Designing a minibinder against cystatin-B

The surface of cystatin-B covered by this binder runs from the target's N-terminal segment, across a hairpin loop and the strands beside it, to a second loop nearby. The target, from spiny-rayed fishes (Acanthomorphata), belongs to a family of cysteine protease inhibitors. All structures and binding outcomes here were computed predictions, and none was measured in an experiment.

The target sequence: MANSEMMCGGFGGHKPANEEVQQLCDKVKASVENEKNTTYEVFRAVTYRSQVVAGTNFDIKVHVGGEDHIEIRVFRPLPCHNKEVELTAVDGQKVSSKPILGVPELPQLLLE

The 77-residue starting binder: SIYESEEELYEALKNGKAKVEKVKDEDYGDYYALALYDEDNPDMPWGAGYILAEEAKGMSEDEIIKLLVKRALKLLN

Co-folded model of the target and the binder:
Amino acid sequence: MANSEMMCGGFGGHKPANEEVQQLCDKVKASVENEKNTTYEVFRAVTYRSQVVAGTNFDIKVHVGGEDHIEIRVFRPLPCHNKEVELTAVDGQKVSSKPILGVPELPQLLLE
Amino acid sequence: SIYESEEELYEALKNGKAKVEKVKDEDYGDYYALALYDEDNPDMPWGAGYILAEEAKGMSEDEIIKLLVKRALKLLN
Repeated sequence: MANSEMMCGGFGGHKPANEEVQQLCDKVKASVENEKNTTYEVFRAVTYRSQVVAGTNFDIKVHVGGEDHIEIRVFRPLPCHNKEVELTAVDGQKVSSKPILGVPELPQLLLE
Repeated sequence: SIYESEEELYEALKNGKAKVEKVKDEDYGDYYALALYDEDNPDMPWGAGYILAEEAKGMSEDEIIKLLVKRALKLLN
């Protein structure tokens, strides 16, 4: 067996946002604006955390102008699944019925 | 796909390009996940599947890893 040790996982500590995290924010900006019933002139990722599932969940702190920030959760599906990045929560309010593990529509045989 | 066989995934586990993580989630409970790391972006791994802790009851570490590898291969291909 290649590796006998398991890591304690989950959301890690907060990290400074990078270009890929900003791209995730840009992809869900319209969905966030719809949830907040507003438009944002400033929408800049500041920090994030990630959690592996079947894909990856991200919690992102986003600067939205002035001294205001919001917290969003974004699901990034595996690239081979050819699905869009999805907004799953805004400021703790869930906006999708998909499970946090990111596999609500996979055929049951993929779970066997 | 970057991983086309179980042997490739086992090699990835051996060399650290993949890791098994036990994850605790307040909403959905505990699970085991297979994390795939990209050299260019090691802070943003890809999850390649999971086993709920309830499913893993009575399973050895080796059995959990084998099932994760099997599921990951199916998920990736």

Each variant was made from the best design so far, initially this starting binder. Mutations always refer to the binder.

The first variant combined L13F, A33I, D43L and G47S. Leu13 and Ala33 had grazed the target, Asp43 had formed a salt bridge with target Lys15, and Gly47 had paired backbones with target Gly55. The variant was expected to fall far short of the start in binding. No reliable pose emerged; losing the salt bridge or crowding the paired backbones could have been responsible.

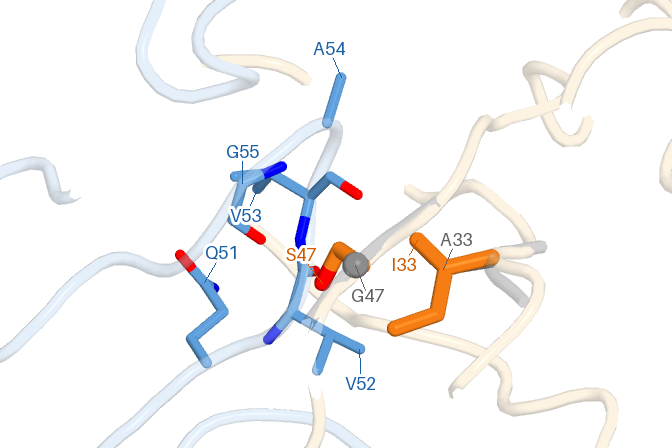
G47S and A33I overlaid on the earlier pose near target Val52 and Gly55, with old side chains gray, new ones orange and target residues blue. Dashes in these pictures mark polar contacts in a single prediction; only those that persist from model to model count as bonds in the text.

Next came S5T, V20T and E21L. Ser5 had no steady contact, while in the first strand Val20 had touched target Met6 and Met7, and Glu21 target Gly9. The set was predicted to preserve affinity and was not kept. Leu21 reached target Met7, Gly9 and Val52, but Thr20 lost its backbone hydrogen bond, so gains and losses may have cancelled.

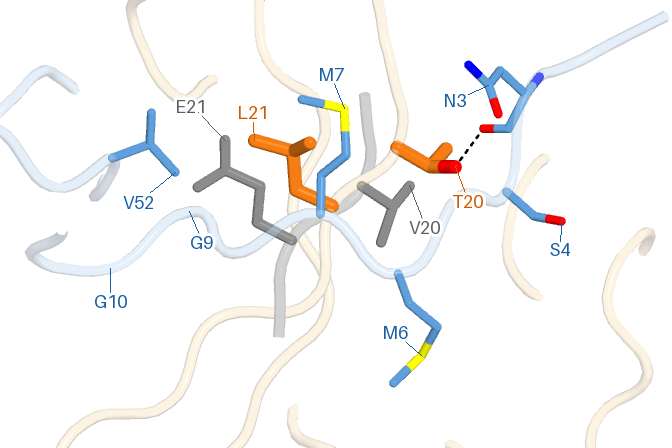
E21L and V20T beside target Met6, Met7, Gly9 and Val52.

A35V, N41D, G47A and L75A changed residues that had met target Val52, Glu20, Gly55 and the patch around Leu78, respectively. Predicted binding dropped steeply, leaving no dependable pose. Plausibly, Asp41 repelled the target's acidic Glu20, or even alanine was too large at position 47.

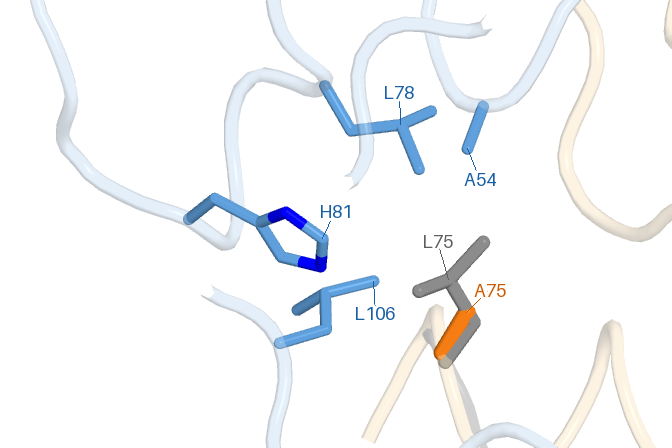
L75A overlaid on the earlier pose near target Ala54, Leu78 and His81.

Another variant carried D25E, Y32W and N41Q. Asp25 and Asn41 had hydrogen-bonded to target Gln51 and Glu20, and Tyr32 had rested on target Met6. Modelled affinity was retained, and the starting design stayed. Glu25 kept its bond and Gln41 found one to target Arg76, perhaps offsetting contacts lost with the target's N-terminal segment as the pose shifted.

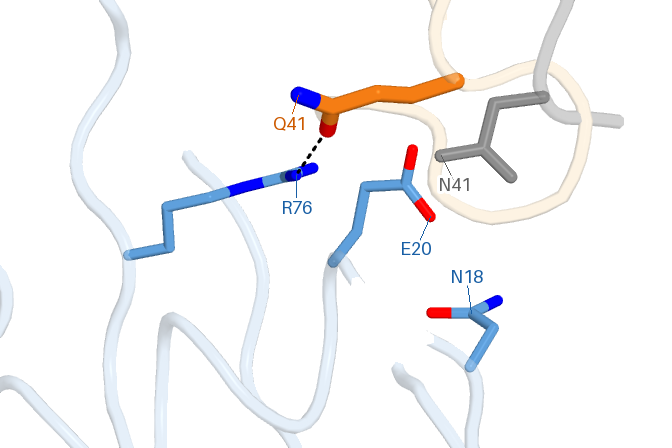
N41Q beside target Asn18, Glu20 and Arg76.

Y28F, M44N, W46V and L75E followed. Met44, in a loop, had nestled among target Glu20, Val21, Tyr48 and Phe58. Tyr28 had touched target Ile100, and Trp46 and Leu75 had both met target Leu78. This variant was expected to bind far more weakly than the start. It could not be placed reliably, possibly because so much nonpolar surface disappeared at once.

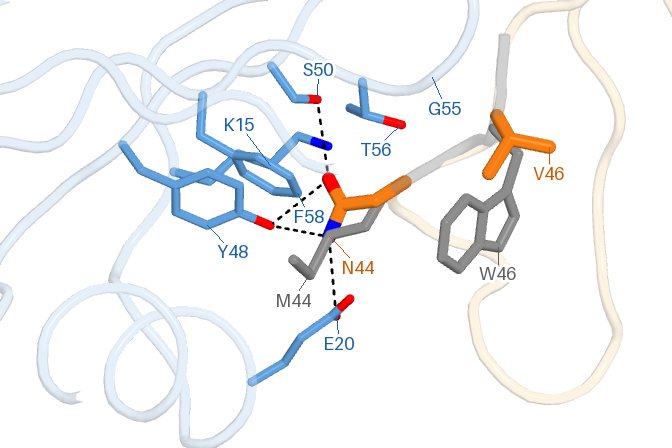
M44N and W46V with target Tyr48, Thr56 and Phe58.

K17L, E21K, A35V and W46Y came together. Lys17 had no steady partner, Glu21 and Ala35 had touched target Gly9 and Val52, and Trp46 had lain against target Arg76, Leu78 and Pro79. The prediction classed the set as strongly affinity-lowering, with no trustworthy pose. A smaller ring at 46 or extra bulk at 35 might have spoiled the fit.

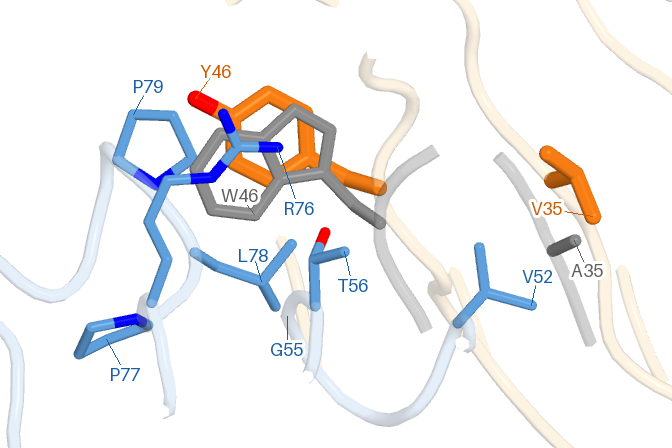
W46Y and A35V with target Val52, Arg76, Leu78 and Pro79.

E21K, M44Q and E61Y altered the residues facing target Gly9, the Tyr48 and Phe58 pocket, and Met6, respectively. Computed binding fell sharply, and the pose was uncertain. Glutamine is about as long as methionine but polar, which may suit that partly aromatic pocket poorly.

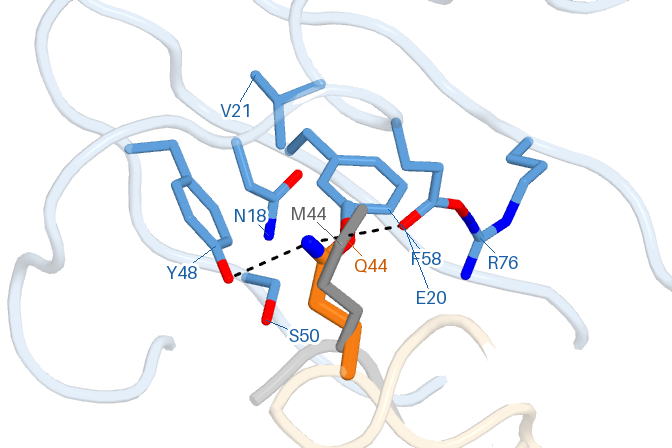
M44Q with target Val21, Tyr48 and Phe58.

In the variant with D25E, Y28Q, K70I and L75F, Asp25 had bonded to target Gln51, Tyr28 had touched target Ile100, and Leu75 had met target Ala54, Leu78 and His81. Lys70 had no steady contact. Predicted affinity was diminished. Phe75 kept those three partners and Gln28 moved to target Pro104, but Glu25 lost its hydrogen bond and binder Asp43 its salt bridge, losses that may explain the decline.

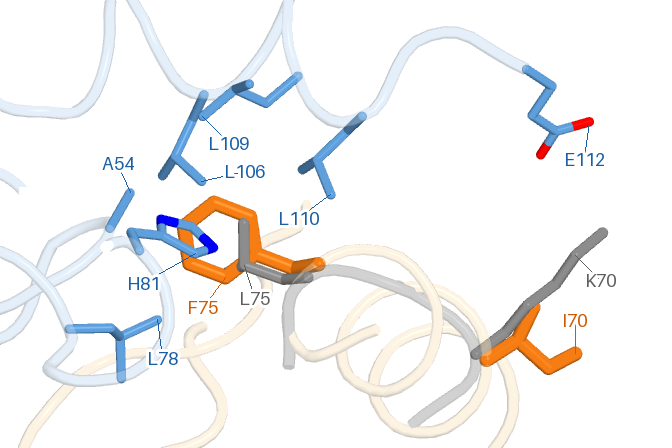
L75F and K70I with target Ala54, Leu78, His81 and Leu109.

V20F, M44K, K66R and R71M were tried next. Val20 had leaned on target Met6, Met44 had occupied its pocket, and Lys66 and Arg71 had brushed the two ends of the target chain. Binding was expected to fall well below that of the start. No clear pose remained, and burying a lysine's charge in the pocket was one possible cause.

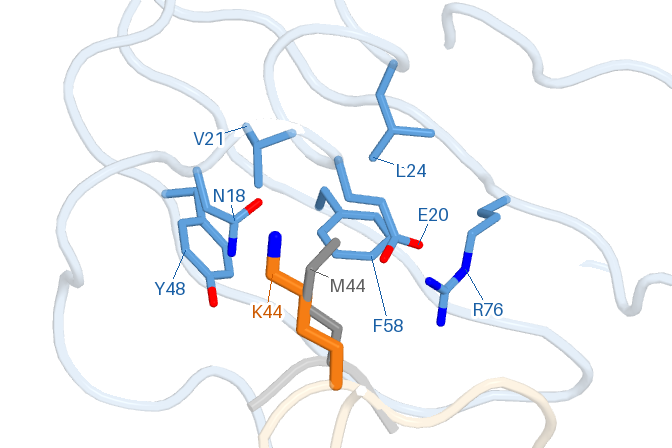
M44K overlaid on the earlier pose near target Tyr48, Phe58 and Arg76.

A35F, P45A and E61D replaced two residues that had touched target Val52 and one that had touched target Met6. The set was predicted to lower affinity greatly, and gave no credible pose. Phenylalanine may have been too bulky, or losing proline may have loosened a loop whose backbone bonded to target Thr56 and Arg76.

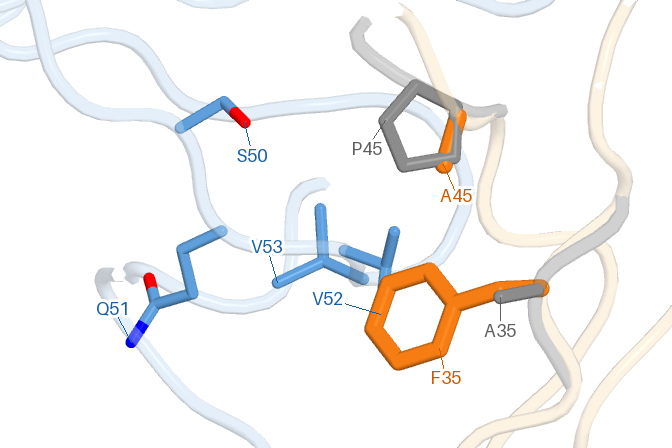
P45A and A35F overlaid on the earlier pose near target Ser50 through Val53.

Then came E21L, E61S, L67P and L76Q. Glu21, Glu61 and Leu76 had contacted target Gly9, Met6 and Leu78, while Leu67 had no steady partner. Modelled binding dropped. Leu21 again reached target Val52 and Gln76 moved to target Cys80, but binder Val20 lost its backbone bond. Proline may also have distorted the binder's second helix.

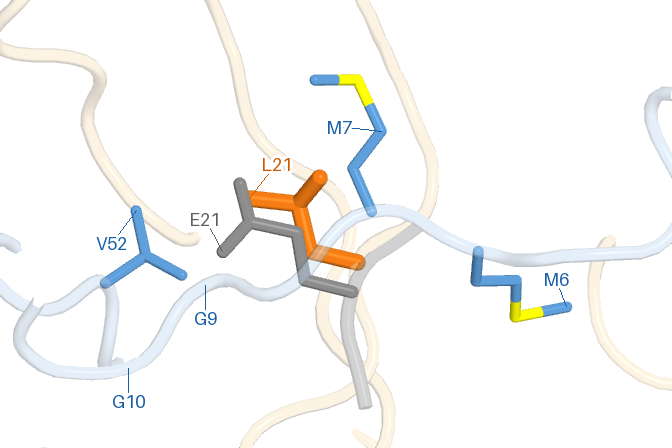
E21L beside target Met7, Gly9 and Val52.

I2M, E21L and V23D made up another variant. Ile2 had no steady contact, Glu21 had touched target Gly9, and Val23 target Gly9 and Gly10. Predicted affinity improved, making this the best design so far. Leu21 only grazed the target and Asp23 stayed against target Gly10, while binder Lys22 gained a backbone bond to that glycine and binder Tyr31 a hydrogen bond to target Gln51. The first strand may have settled more favorably, though no single mutation could be credited.

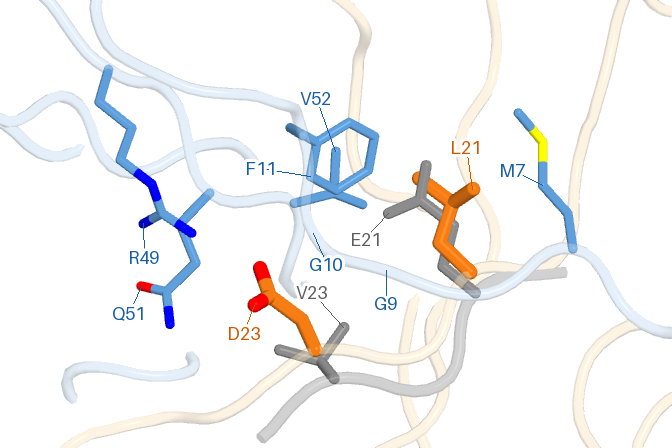
E21L and V23D near target Gly9, Gly10 and Gln51.

On that background came E4K, V20T, K24H and L67E. Val20 had rested on target Met6, Lys24 had brushed target Gln51, and the other two had no steady contacts. The variant was expected to surpass the best design so far in binding, and all four mutations were carried forward. Binder Thr20 and Tyr32 now lay against target Met7. These small changes did not clearly explain the gain.

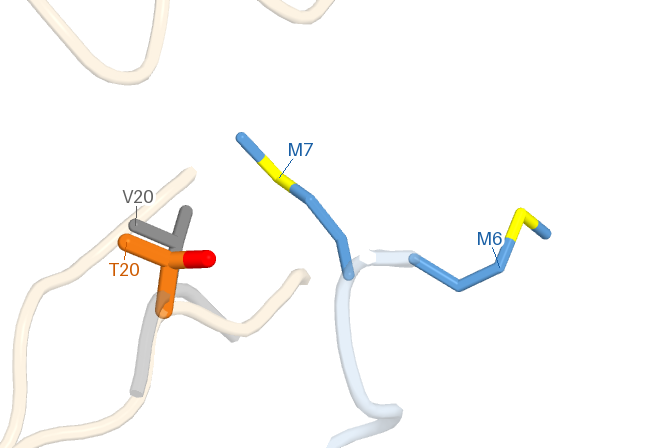
V20T beside target Met6 and Met7.

K22Q, Y37L, G49I and Y50R followed. Lys22 had paired backbones with target Cys8 and Gly10, and Gly49 with target Val53. Tyr37 had grazed target Phe11, and Tyr50 had covered target Val53, Ala54 and Leu101. The prediction marked the set as severely affinity-lowering, without a reliable pose. Isoleucine may have obstructed strand pairing, or arginine may have suited the nonpolar patch poorly.

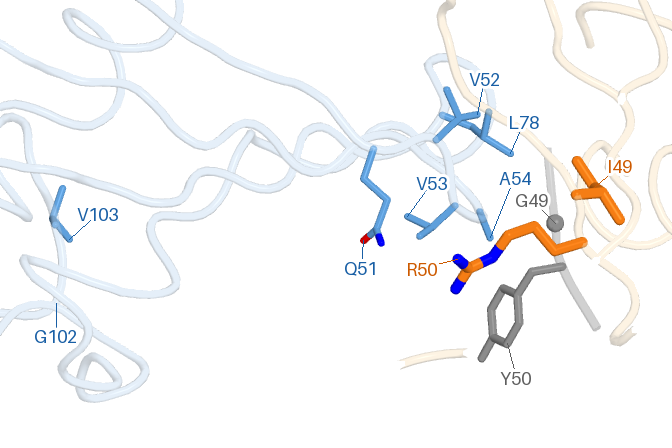
Y50R and G49I with target Val52, Val53 and Ala54.

D25E, Y28W and M44D changed the residue bonded to target Gln51, a ring resting on target Leu101, and the pocket methionine. Predicted binding dropped a long way. In a shifted pose, Asp44 formed a salt bridge with target Lys15 and hydrogen bonds to target Tyr48 and Ser50. Trp28 met target Val53 and Leu110, and Glu25 lost its bond. The new polar contacts probably could not repay the cost of putting a charge where methionine had been.

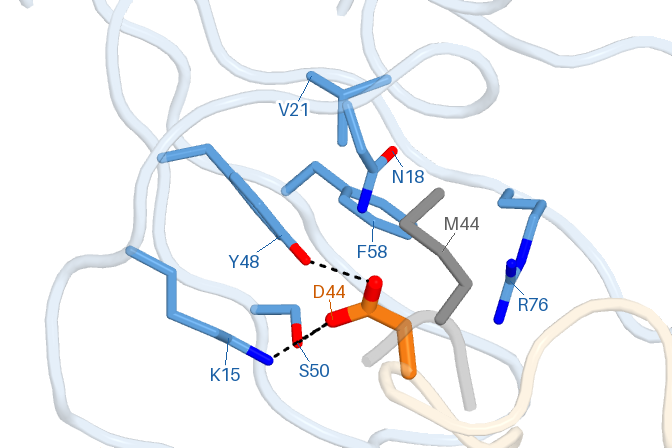
M44D with target Lys15, Tyr48, Ser50 and Phe58.

S5T, G16A and L36I all changed residues without steady target contacts. Computed affinity was retained, and the mutations were not kept. The new residues found no steady partners either, and binder Thr20 and Tyr32 traded target Met7 for Met6, apparently an even exchange.

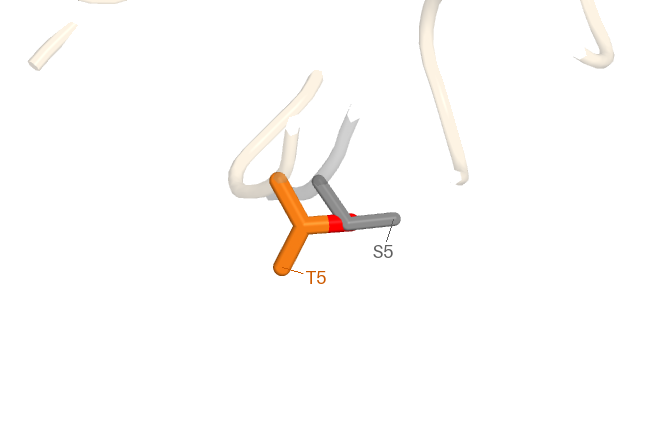
S5T, with no target residue close enough to draw.

A33L, N41R, I65S and L75F replaced residues that had touched target Val52, Glu20, Met7 and the Leu78 patch, respectively. The variant was expected to bind far less well than the best design so far. No convincing pose was found; added bulk at 33 or lost nonpolar contact at 65 might have contributed.

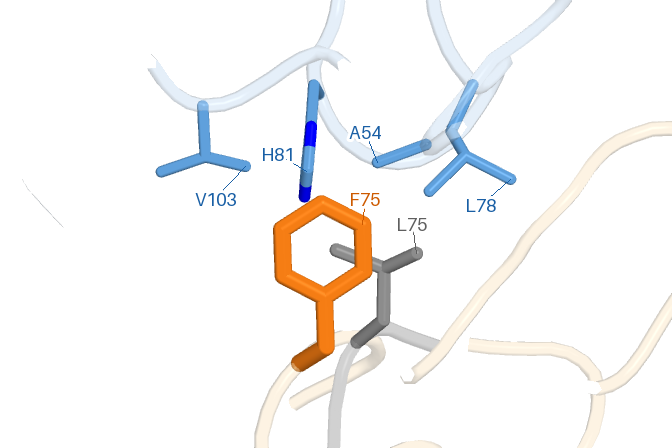
L75F with target Ala54, Leu78 and His81.

The best design overall carried I2M, E4K, V20T, E21L, V23D, K24H and L67E. It was predicted to bind far better than the start, with a confidently modelled interface.

Its sequence: SMYKSEEELYEALKNGKAKTLKDHDEDYGDYYALALYDEDNPDMPWGAGYILAEEAKGMSEDEIIKELVKRALKLLN

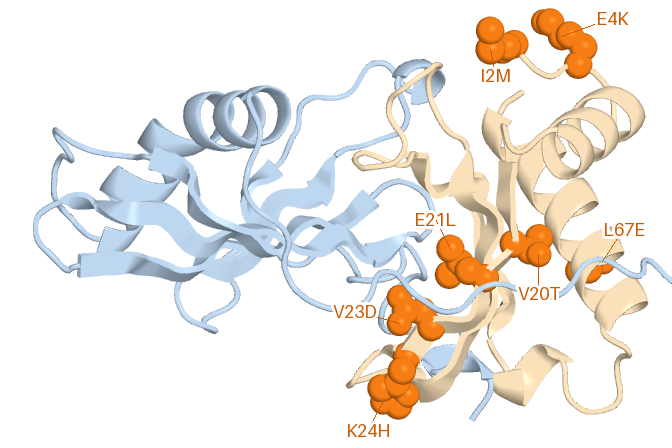
The whole final complex, with the target pale blue, the binder pale orange and side chains that differ from the start as orange spheres.

The predictions favored a binder that paired backbones with this target in two places: Lys22 along target Cys8 and Gly10, and Gly47 through Gly49 along target Val53 and Gly55. Small side chains seemed to suit the close approach to the target's hairpin, since every variant that enlarged binder Ala33, Ala35, Gly47 or Gly49 fared far worse. Because mutations always came in groups, such preferences remain inferences.

Around that core, the predictions favored nonpolar and aromatic binder residues: Met44 against target Tyr48 and Phe58, Pro45 beside it, Trp46, Leu75 and Leu76 around target Leu78, and Tyr28 and Tyr50 on target Leu101. Polar links ran from binder Asp25 and Tyr31 to target Gln51, from Asn41 to target Glu20, and from Asp43 to target Lys15. There was room for change in the first strand and away from the interface. The predictions argued against a polar or charged residue at 44, a smaller residue at 46, proline within the second helix, and added bulk facing the target's hairpin.